# Side-chain replacements in a minibinder against a DUF1573 domain-containing protein

An arginine stands out on one strand of the target, a DUF1573 domain-containing protein. Its side chain is long, positively charged and rich in hydrogen-bond donors, and its surroundings include a histidine, a valine and several lysines. The binder is a 73-residue miniprotein with three helices.

Target sequence: MKRVVYAVFAAFLISCSPSENSGVDTDLINNPNSADDSGEQIGMPTIVFDEESYDFGEISQGEKVEHRFSFTNTGDADLIISSATGSCGCTVPSYPKEPVKPGGKSEITVVFASNGKKGAQHKRITIVANTNPNKTVIAIMGNVLVPEEES

Starting binder sequence: SNEFKIFTLEAESLHYNMMDIKNKGGDPKEFLKLFKELMTVFKDMRAKFKEPEYVRMIEAMYSKMMYDLFLNQ

Modelled complex:
């Protein structure tokens, strides 16, 4: 019986071939680290996290985890974060909206909601900034326990 | 890279949870939800990791997971 459901999925999965590349020819680049009013030197920010992943261990389903990922701008230009996005709606990041000066420190705060989840969890957060590369990935991980019922 | 490992661990956790549902006869709606998340992980990996060695690893992992989920009994 369950084979019929999974066989339908297999037929659906046959190759998705094309990658589409729409050329991004616009002058409006969300990572403009080219010449600005400084005139002589174009700096580059660099985002360096103290930890790139956090293991929250074991939690009961329904609990929330909040973790702050500390980072430093080790580059020589202002660091501008344009977005932080969790891989699912259960993982909600927040980030500083103001530029982070060279040598400055700040945090990405991540909240994971375990409602409706169980078992092993590995959730990524993608940070888009004016760095090279412009996307940096951090993660939370852990295990969500569902209480067993006693008869 | 460390970032690549983050993606592969996410894919592996989804795959493990989906295999658990399949093997225990669990909720097909949850299986489908995890599958959509797994496809998003592969979409994002393919977009981010273009070097030939990464492409080979991604596609090998994809093929193995599809076999485990849908073809292996």
């Amino acid at each position: 019986m369950k084979r019929v459901v999974y066989a339908v999925f297999a037929a659906f999965l046959i190759s998705c071939s094309p990658s589409e590349n729409s050329g991004v020819d616009t002058d409006l680049i969300n990572n403009p680290n080219s010449a600005d009013d400084s005139g002589e030197q174009i700096g580059m920010p660099t985002i360096v996290f103290d930890e790139e992943s956090y293991d929250f261990g074991e939690i009961s389903q329904g609990e929330k985890v909040e973790h702050r990922f500390s980072f430093t701008n080790t580059g020589d230009a202002d660091l501008i974060i344009s977005s932080a996005t969790g891989s699912c709606g259960c993982t909600v990041p927040s980030y500083p909206k103001e530029p982070v000066k060279p040598g400055g420190k700040s945090e990405i705060t991540v909240v994971f909601a375990s409602n409706g989840k169980k078992g092993a969890q590995h959730k990524r957060i993608t940070i888009v900034a004016n760095t090279n590369p412009n996307k940096t990935v951090i993660a939370i991980m852990g295990n969500v326990l569902v209480p067993e019922e006693e008869s | 890279s460390n970032e690549f490992k983050i993606f592969t661990l996410e894919a592996e956790s989804l795959h493990y949870n989906m295999m658990d549902i399949k093997n225990k006869g669990g909720d097909p709606k949850e299986f489908l939800k995890l599958f959509k998340e797994l496809m998003t992980v592969f979409k994002d990996m393919r977009a981010k990791f273009k070097e030939p060695e990464y492409v080979r690893m991604i596609e090998a992992m994809y093929s193995k997971m599809m076999y485990d989920l849908f073809l292996n009994q």

All structures and binding effects described here are computed, not observed. Each variant is built on and compared with the working design, the best binder so far, and its replacements carry forward only if predicted binding improves. Target residues are identified as such, and all others belong to the binder.

## Helices 1 and 2

The first variant carries Leu9Thr in helix 1. The starting design has no reliable placement on the target, so Leu9 has no assignable partners. The variant brings no predicted gain or loss. Its placement is equally uncertain, which leaves the role of threonine unresolved.

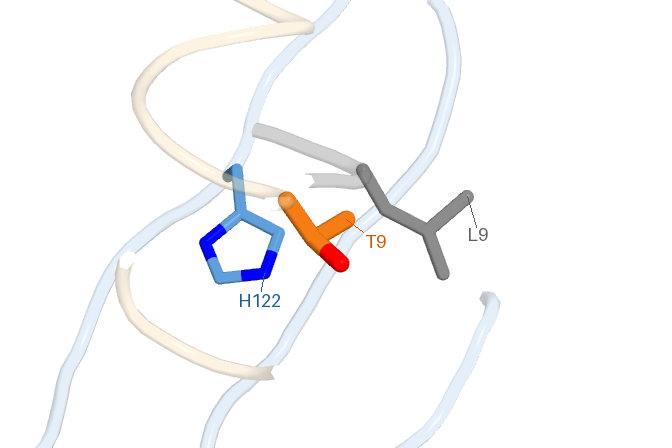
Leu9Thr near target His122, with the old side chain in gray, the new one in orange and the target residue in blue. Only one of the repeated predictions is pictured each time, with dashes for its possible hydrogen bonds; the text counts only contacts that most of the models share.

Phe35Tyr/Val41Thr introduces hydroxyl groups at two helix 2 positions whose contacts are likewise unknown. Should the binder carry this pair, its affinity is expected to fall. No dependable complex emerges, and the two effects cannot be separated.

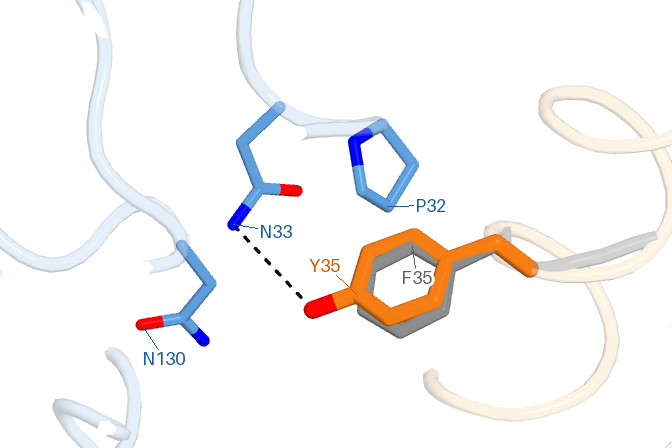
Phe35Tyr with target Pro32, Asn33 and Asn130, the old binder superposed on the new pose.

Asn17Gln lengthens a helix 1 amide that has no defined partner. As far as predicted binding goes, the replacement is detrimental. The binder still lacks a settled position, so contacts offer no explanation.

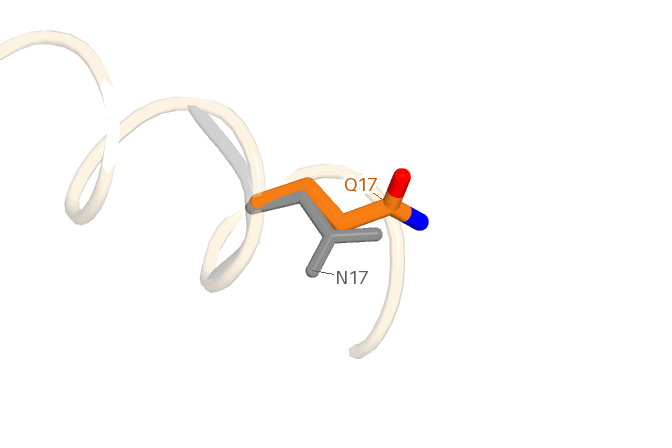
Asn17Gln, the old binder superposed on the new pose, with no target residue nearby.

Phe35Tyr/Lys48Met alters two helix 2 residues, neither with assignable contacts. According to the model, the pair likely enhances binding, and it enters the working design. The binder now adopts a defined pose, with Met48 against target Val137 and Tyr35 making no consistent contact. Exchanging a charge for a flexible nonpolar chain plausibly suits the valine, although neither replacement is tested alone.

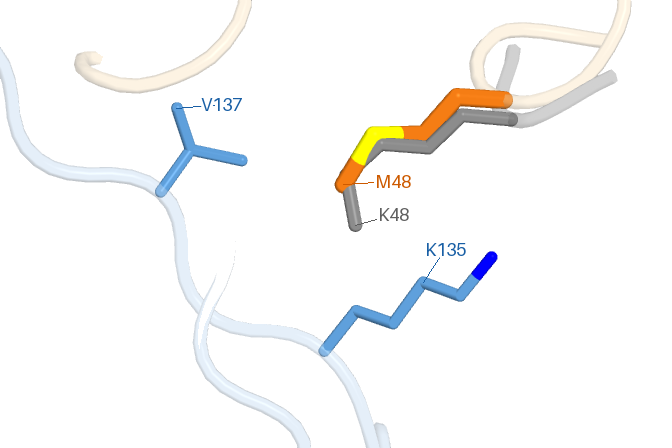
Lys48Met with target Lys135 and Val137.

## Target Arg124 and the binder's periphery

Asp44Tyr replaces a helix 2 carboxylate that rests against target Arg124 and forms a salt bridge with it. This variant is dropped, as it is predicted to bind far worse. The defined pose disappears, probably because tyrosine cannot complement the arginine's charge and needs much more room.

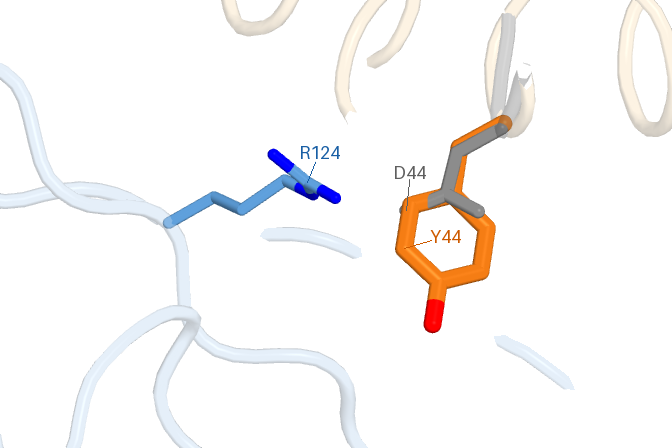
Asp44Tyr with target Arg124, the variant superposed on the earlier pose.

Met39Gln changes a helix 2 residue with no persistent target partner. With this replacement, affinity is expected to rise, and Gln39 joins the working design. The pose shifts, but glutamine also has no lasting contact, so the gain has no direct explanation at the interface.

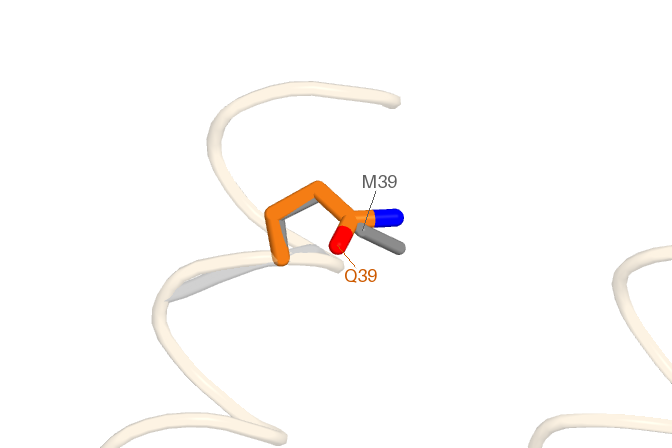
Met39Gln, the old binder superposed on the new pose, with no target residue nearby.

Leu71Phe enlarges a helix 3 side chain that does not regularly meet the target. For modelled binding, the change is detrimental. Phe71 finds no partner either, but the binder moves, and Glu3 loses its packing on target Thr136 and its hydrogen bond to the backbone of target Val137. These distant losses may account for the decline.

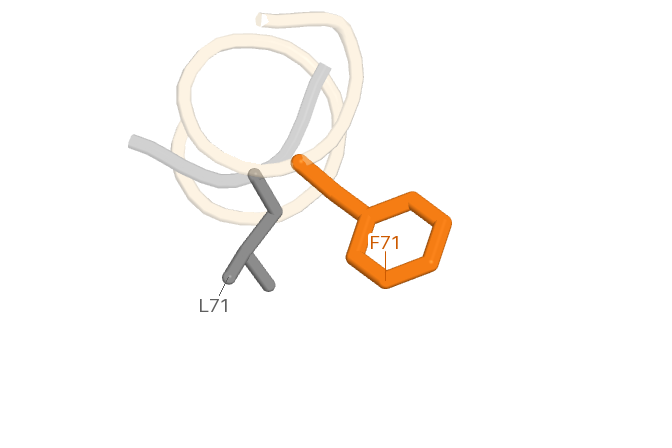
Leu71Phe, with no target residue close enough to draw.

Val41Thr exchanges a methyl for a hydroxyl where helix 2 just grazes target Arg124. The model indicates that it likely enhances binding greatly, and it is carried forward. Thr41 hydrogen-bonds to the arginine, and in the adjusted pose Glu10 gains a hydrogen bond to that residue's backbone. Meanwhile, Glu3 leaves target Thr136 and Lys24 approaches the like charge of target Lys118.

Threonine probably helps by supplying a polar partner while retaining valine's shape. The same replacement was part of the unfavorable Phe35Tyr/Val41Thr variant, which suggests that its benefit requires an already positioned binder.

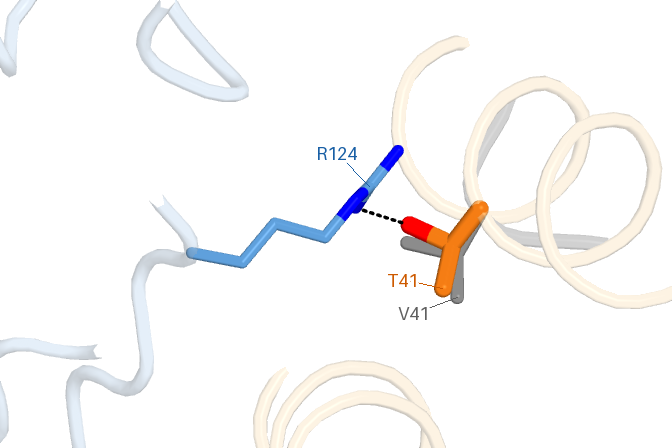
Val41Thr with target Arg124.

## Helix 1 along the target backbone

Asn17Gln/Met57Lys combines changes in helices 1 and 3. Asn17 now hydrogen-bonds to the backbone of target Ala120, whereas Met57 has no stable contact. The variant yields neither gain nor loss in predicted binding and is set aside. Gln17 keeps the backbone bond and adds one to target Gln121, while Lys57 stays unengaged. Ser13 trades packing on target Ala120 for a backbone hydrogen bond, and Lys24 withdraws from target Lys118. The added bonds may only repay the cost of displacing water and ordering a longer side chain.

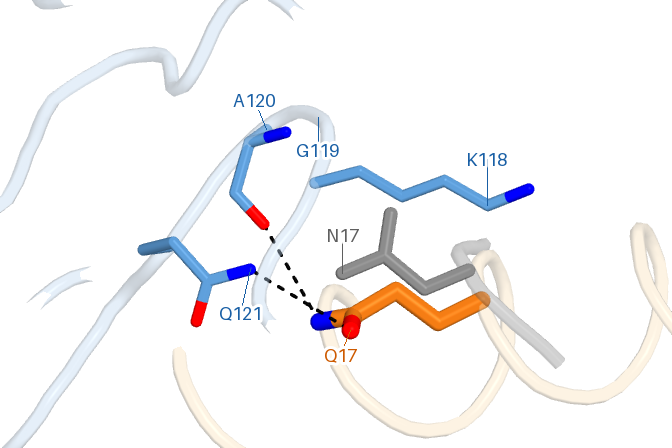
Asn17Gln with target Lys118, Gly119, Ala120 and Gln121.

Glu3Ile/Asn17His alters two backbone-binding residues: Glu3 packs against target Val137 and bonds to its main chain, and Asn17 bonds to that of target Ala120. Should the binder carry both replacements, its computed affinity falls sharply. Ile3 retains only the packing, whereas His17 keeps its bond and also touches target Gly119.

In the shifted pose, Asn2 loses its hydrogen bond to target Glu52 and Glu37 its salt bridge to target Lys117. Thr41 gains packing on target Arg124, and Ser13 makes the same trade as before. The lost polar contacts are a plausible cause, but neither replacement can be blamed alone.

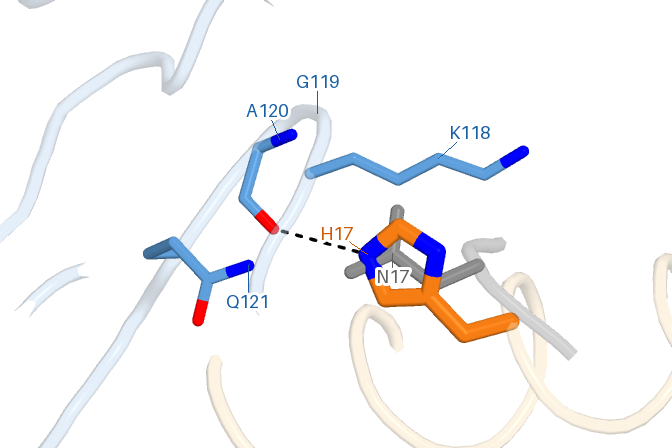
Asn17His with target Lys118, Gly119, Ala120 and Gln121.

## Positions behind the contact surface

Ser63Gly removes a helix 3 side chain that has no regular target contact. In terms of predicted binding, it is strongly detrimental. Gly63 is also unengaged, yet the pose changes, Glu3 loses its bond to the target Val137 backbone, and Ser13 stops packing on target Ala120. Glycine may loosen the helix and thereby disturb the binding face.

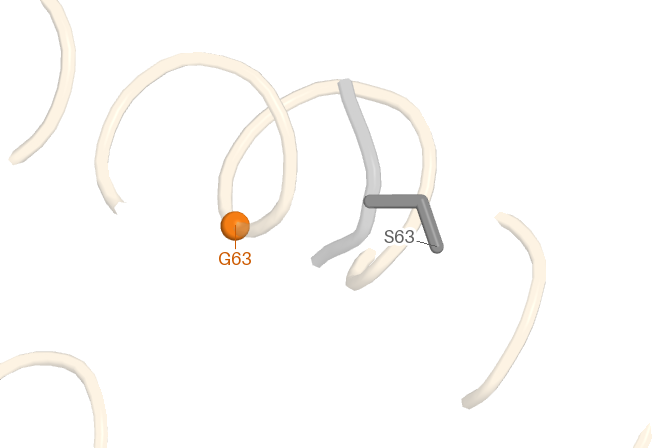
Ser63Gly, the old binder superposed on the new pose, with no target residue nearby.

Leu71Phe returns in a working design that now contains Thr41, with Leu71 still lacking a target partner. The model suggests that it likely has no effect on binding. Phe71 remains off the interface, and Lys24 moves away from target Lys118. The earlier penalty therefore seems to depend on the surrounding design.

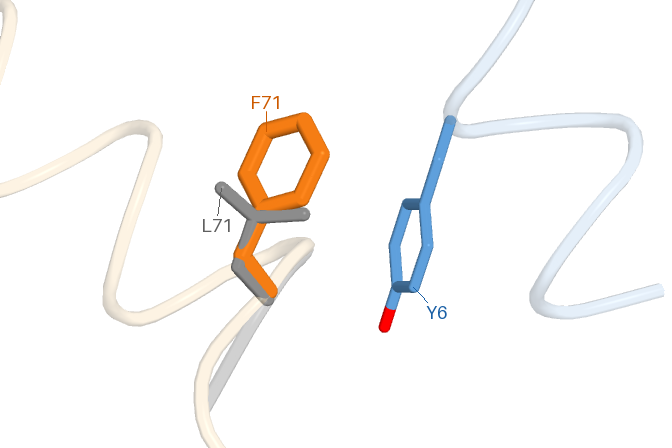
Leu71Phe with target Tyr6, the old binder superposed on the new pose.

His15Phe substitutes a nonpolar ring at a helix 1 position without sustained target contact. The variant is predicted to bind no better and no worse. Phe15 gains no partner, which probably explains the indifference.

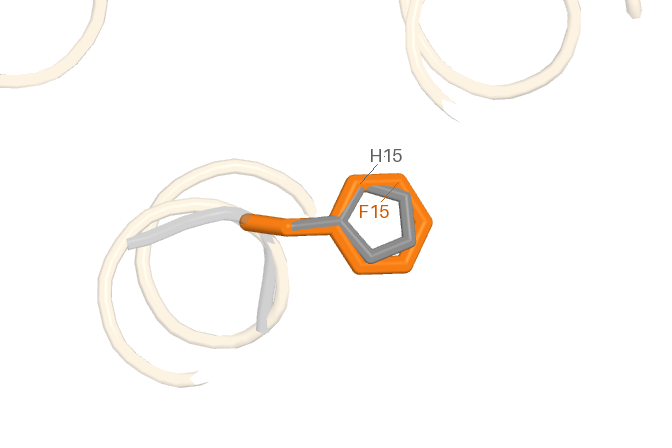
His15Phe, the old binder superposed on the new pose, with no target residue nearby.

Ser63Thr adds a methyl group to the noncontacting serine of helix 3. If the binder carries it, affinity is expected to hold steady. Thr63 likewise stays clear of the target. Its tolerance fits the idea that glycine's flexibility, more than the absence of serine, causes the penalty at this position.

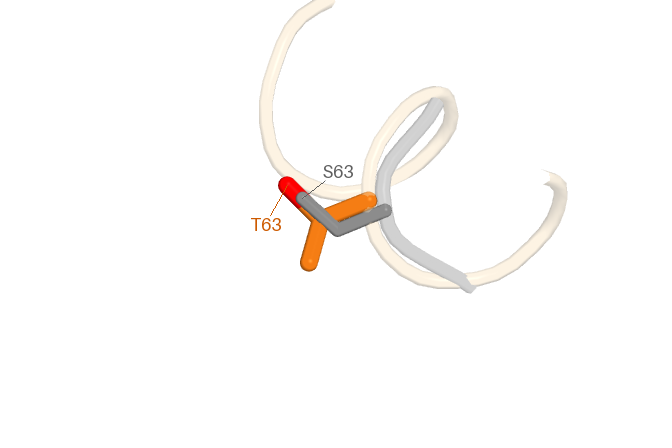
Ser63Thr, with no target residue close enough to draw.

## The surface spanning target Arg124 and Val137

Glu10Asp/Met48Gln shortens a helix 1 acid and makes a helix 2 side chain polar. Glu10 lies against target His122 and Arg124, pairs with the arginine's charge, and hydrogen-bonds to its backbone and to target Ser87. Met48 rests on target Val137. As far as computed binding goes, the pair is highly detrimental. The binder can no longer be placed reliably. Aspartate may fall short of glutamate's partners, and glutamine may suit the valine poorly, but their shares are unknown.

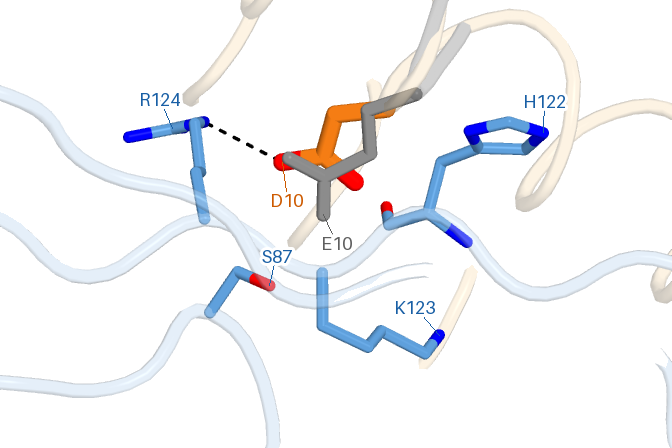
Glu10Asp with target Ser87, His122, Lys123 and Arg124.

Tyr35Phe/Met48Phe reverts the noncontacting Tyr35 and places a ring where methionine meets target Val137. By the model's account, binding is likely unaffected. Phe35 remains unengaged, and Phe48 lies against target Lys135 and Val137. As the pose shifts, Asp44 gains packing on target Arg124, but Glu3 and Glu10 lose their bonds to the target backbone and Phe7 leaves target Val137. These gains and losses may cancel.

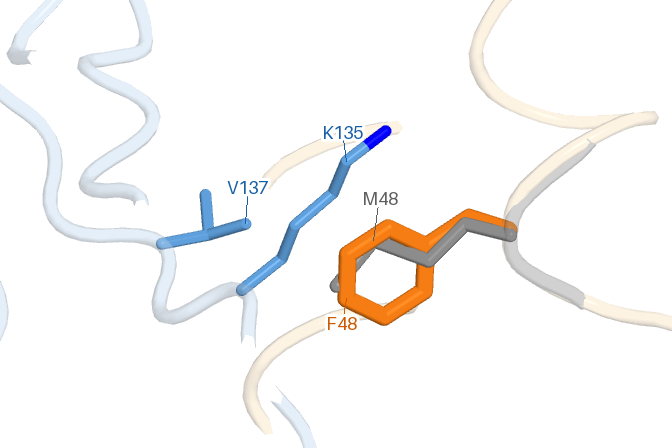
Met48Phe with target Lys135 and Val137, the old binder superposed on the new pose.

Phe7Trp/Lys33Ala enlarges a helix 1 ring that touches target Arg124 and Val137, and removes a positive helix 2 charge near target Lys117. The variant is dropped, with far weaker predicted binding. Trp7 keeps both partners and Ala33 has none. The binder shifts, however, breaking the hydrogen bonds of Asn2 to target Glu52 and Glu3 to target Val137, and separating Met48 from that valine. The larger ring may displace its neighbors and outweigh any relief of repulsion, although the replacements are not separated.

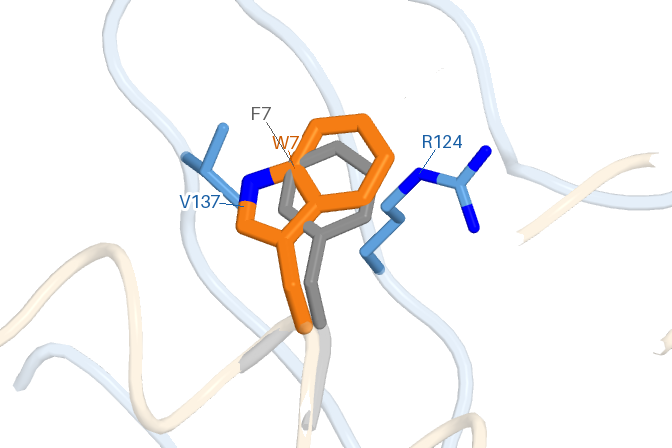
Phe7Trp with target Arg124 and Val137, the old binder superposed on the new pose.

## The whole interface

The best design carries Phe35Tyr/Met39Gln/Val41Thr/Lys48Met. It has a confidently modelled interface and is predicted to bind far better than the starting design.

Final binder sequence: SNEFKIFTLEAESLHYNMMDIKNKGGDPKEFLKLYKELQTTFKDMRAMFKEPEYVRMIEAMYSKMMYDLFLNQ

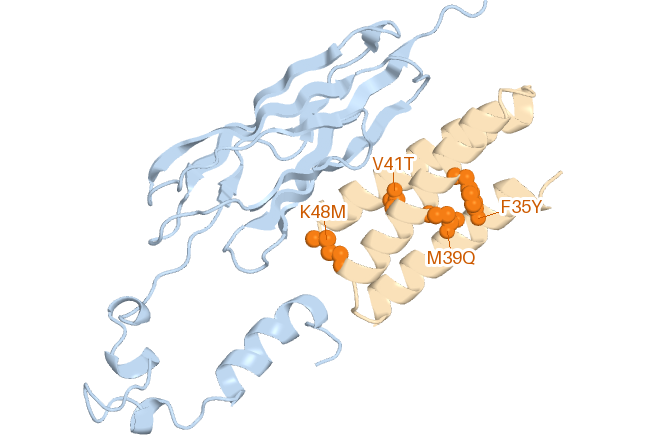
The final complex, with the target in pale blue, the binder in pale orange and side chains that differ from the start as orange spheres.

The predictions favor a binder that surrounds target Arg124 with acids at positions 10 and 44 and a small hydroxyl-bearing residue, threonine, at 41. They also favor nonpolar cover for target Val137, supplied by Ile6, Phe7 and Met48, with phenylalanine apparently tolerated at 48. Polar side chains at 3 and 17 reach the target backbone. Positions 9 and 13 cover target His122, Asn2 bonds to target Glu52, and Glu37 pairs with target Lys117 and Lys123, although none of these is varied in a defined pose.

The predictions disfavor tyrosine at 44 and glycine at 63. Paired replacements also caution, less conclusively, against a shorter acid at 10, a polar residue at 48, a larger ring at 7 and a nonpolar residue at 3. Positions away from the target still matter, as the preference for Gln39 shows, and a replacement is best reassessed whenever the pose changes.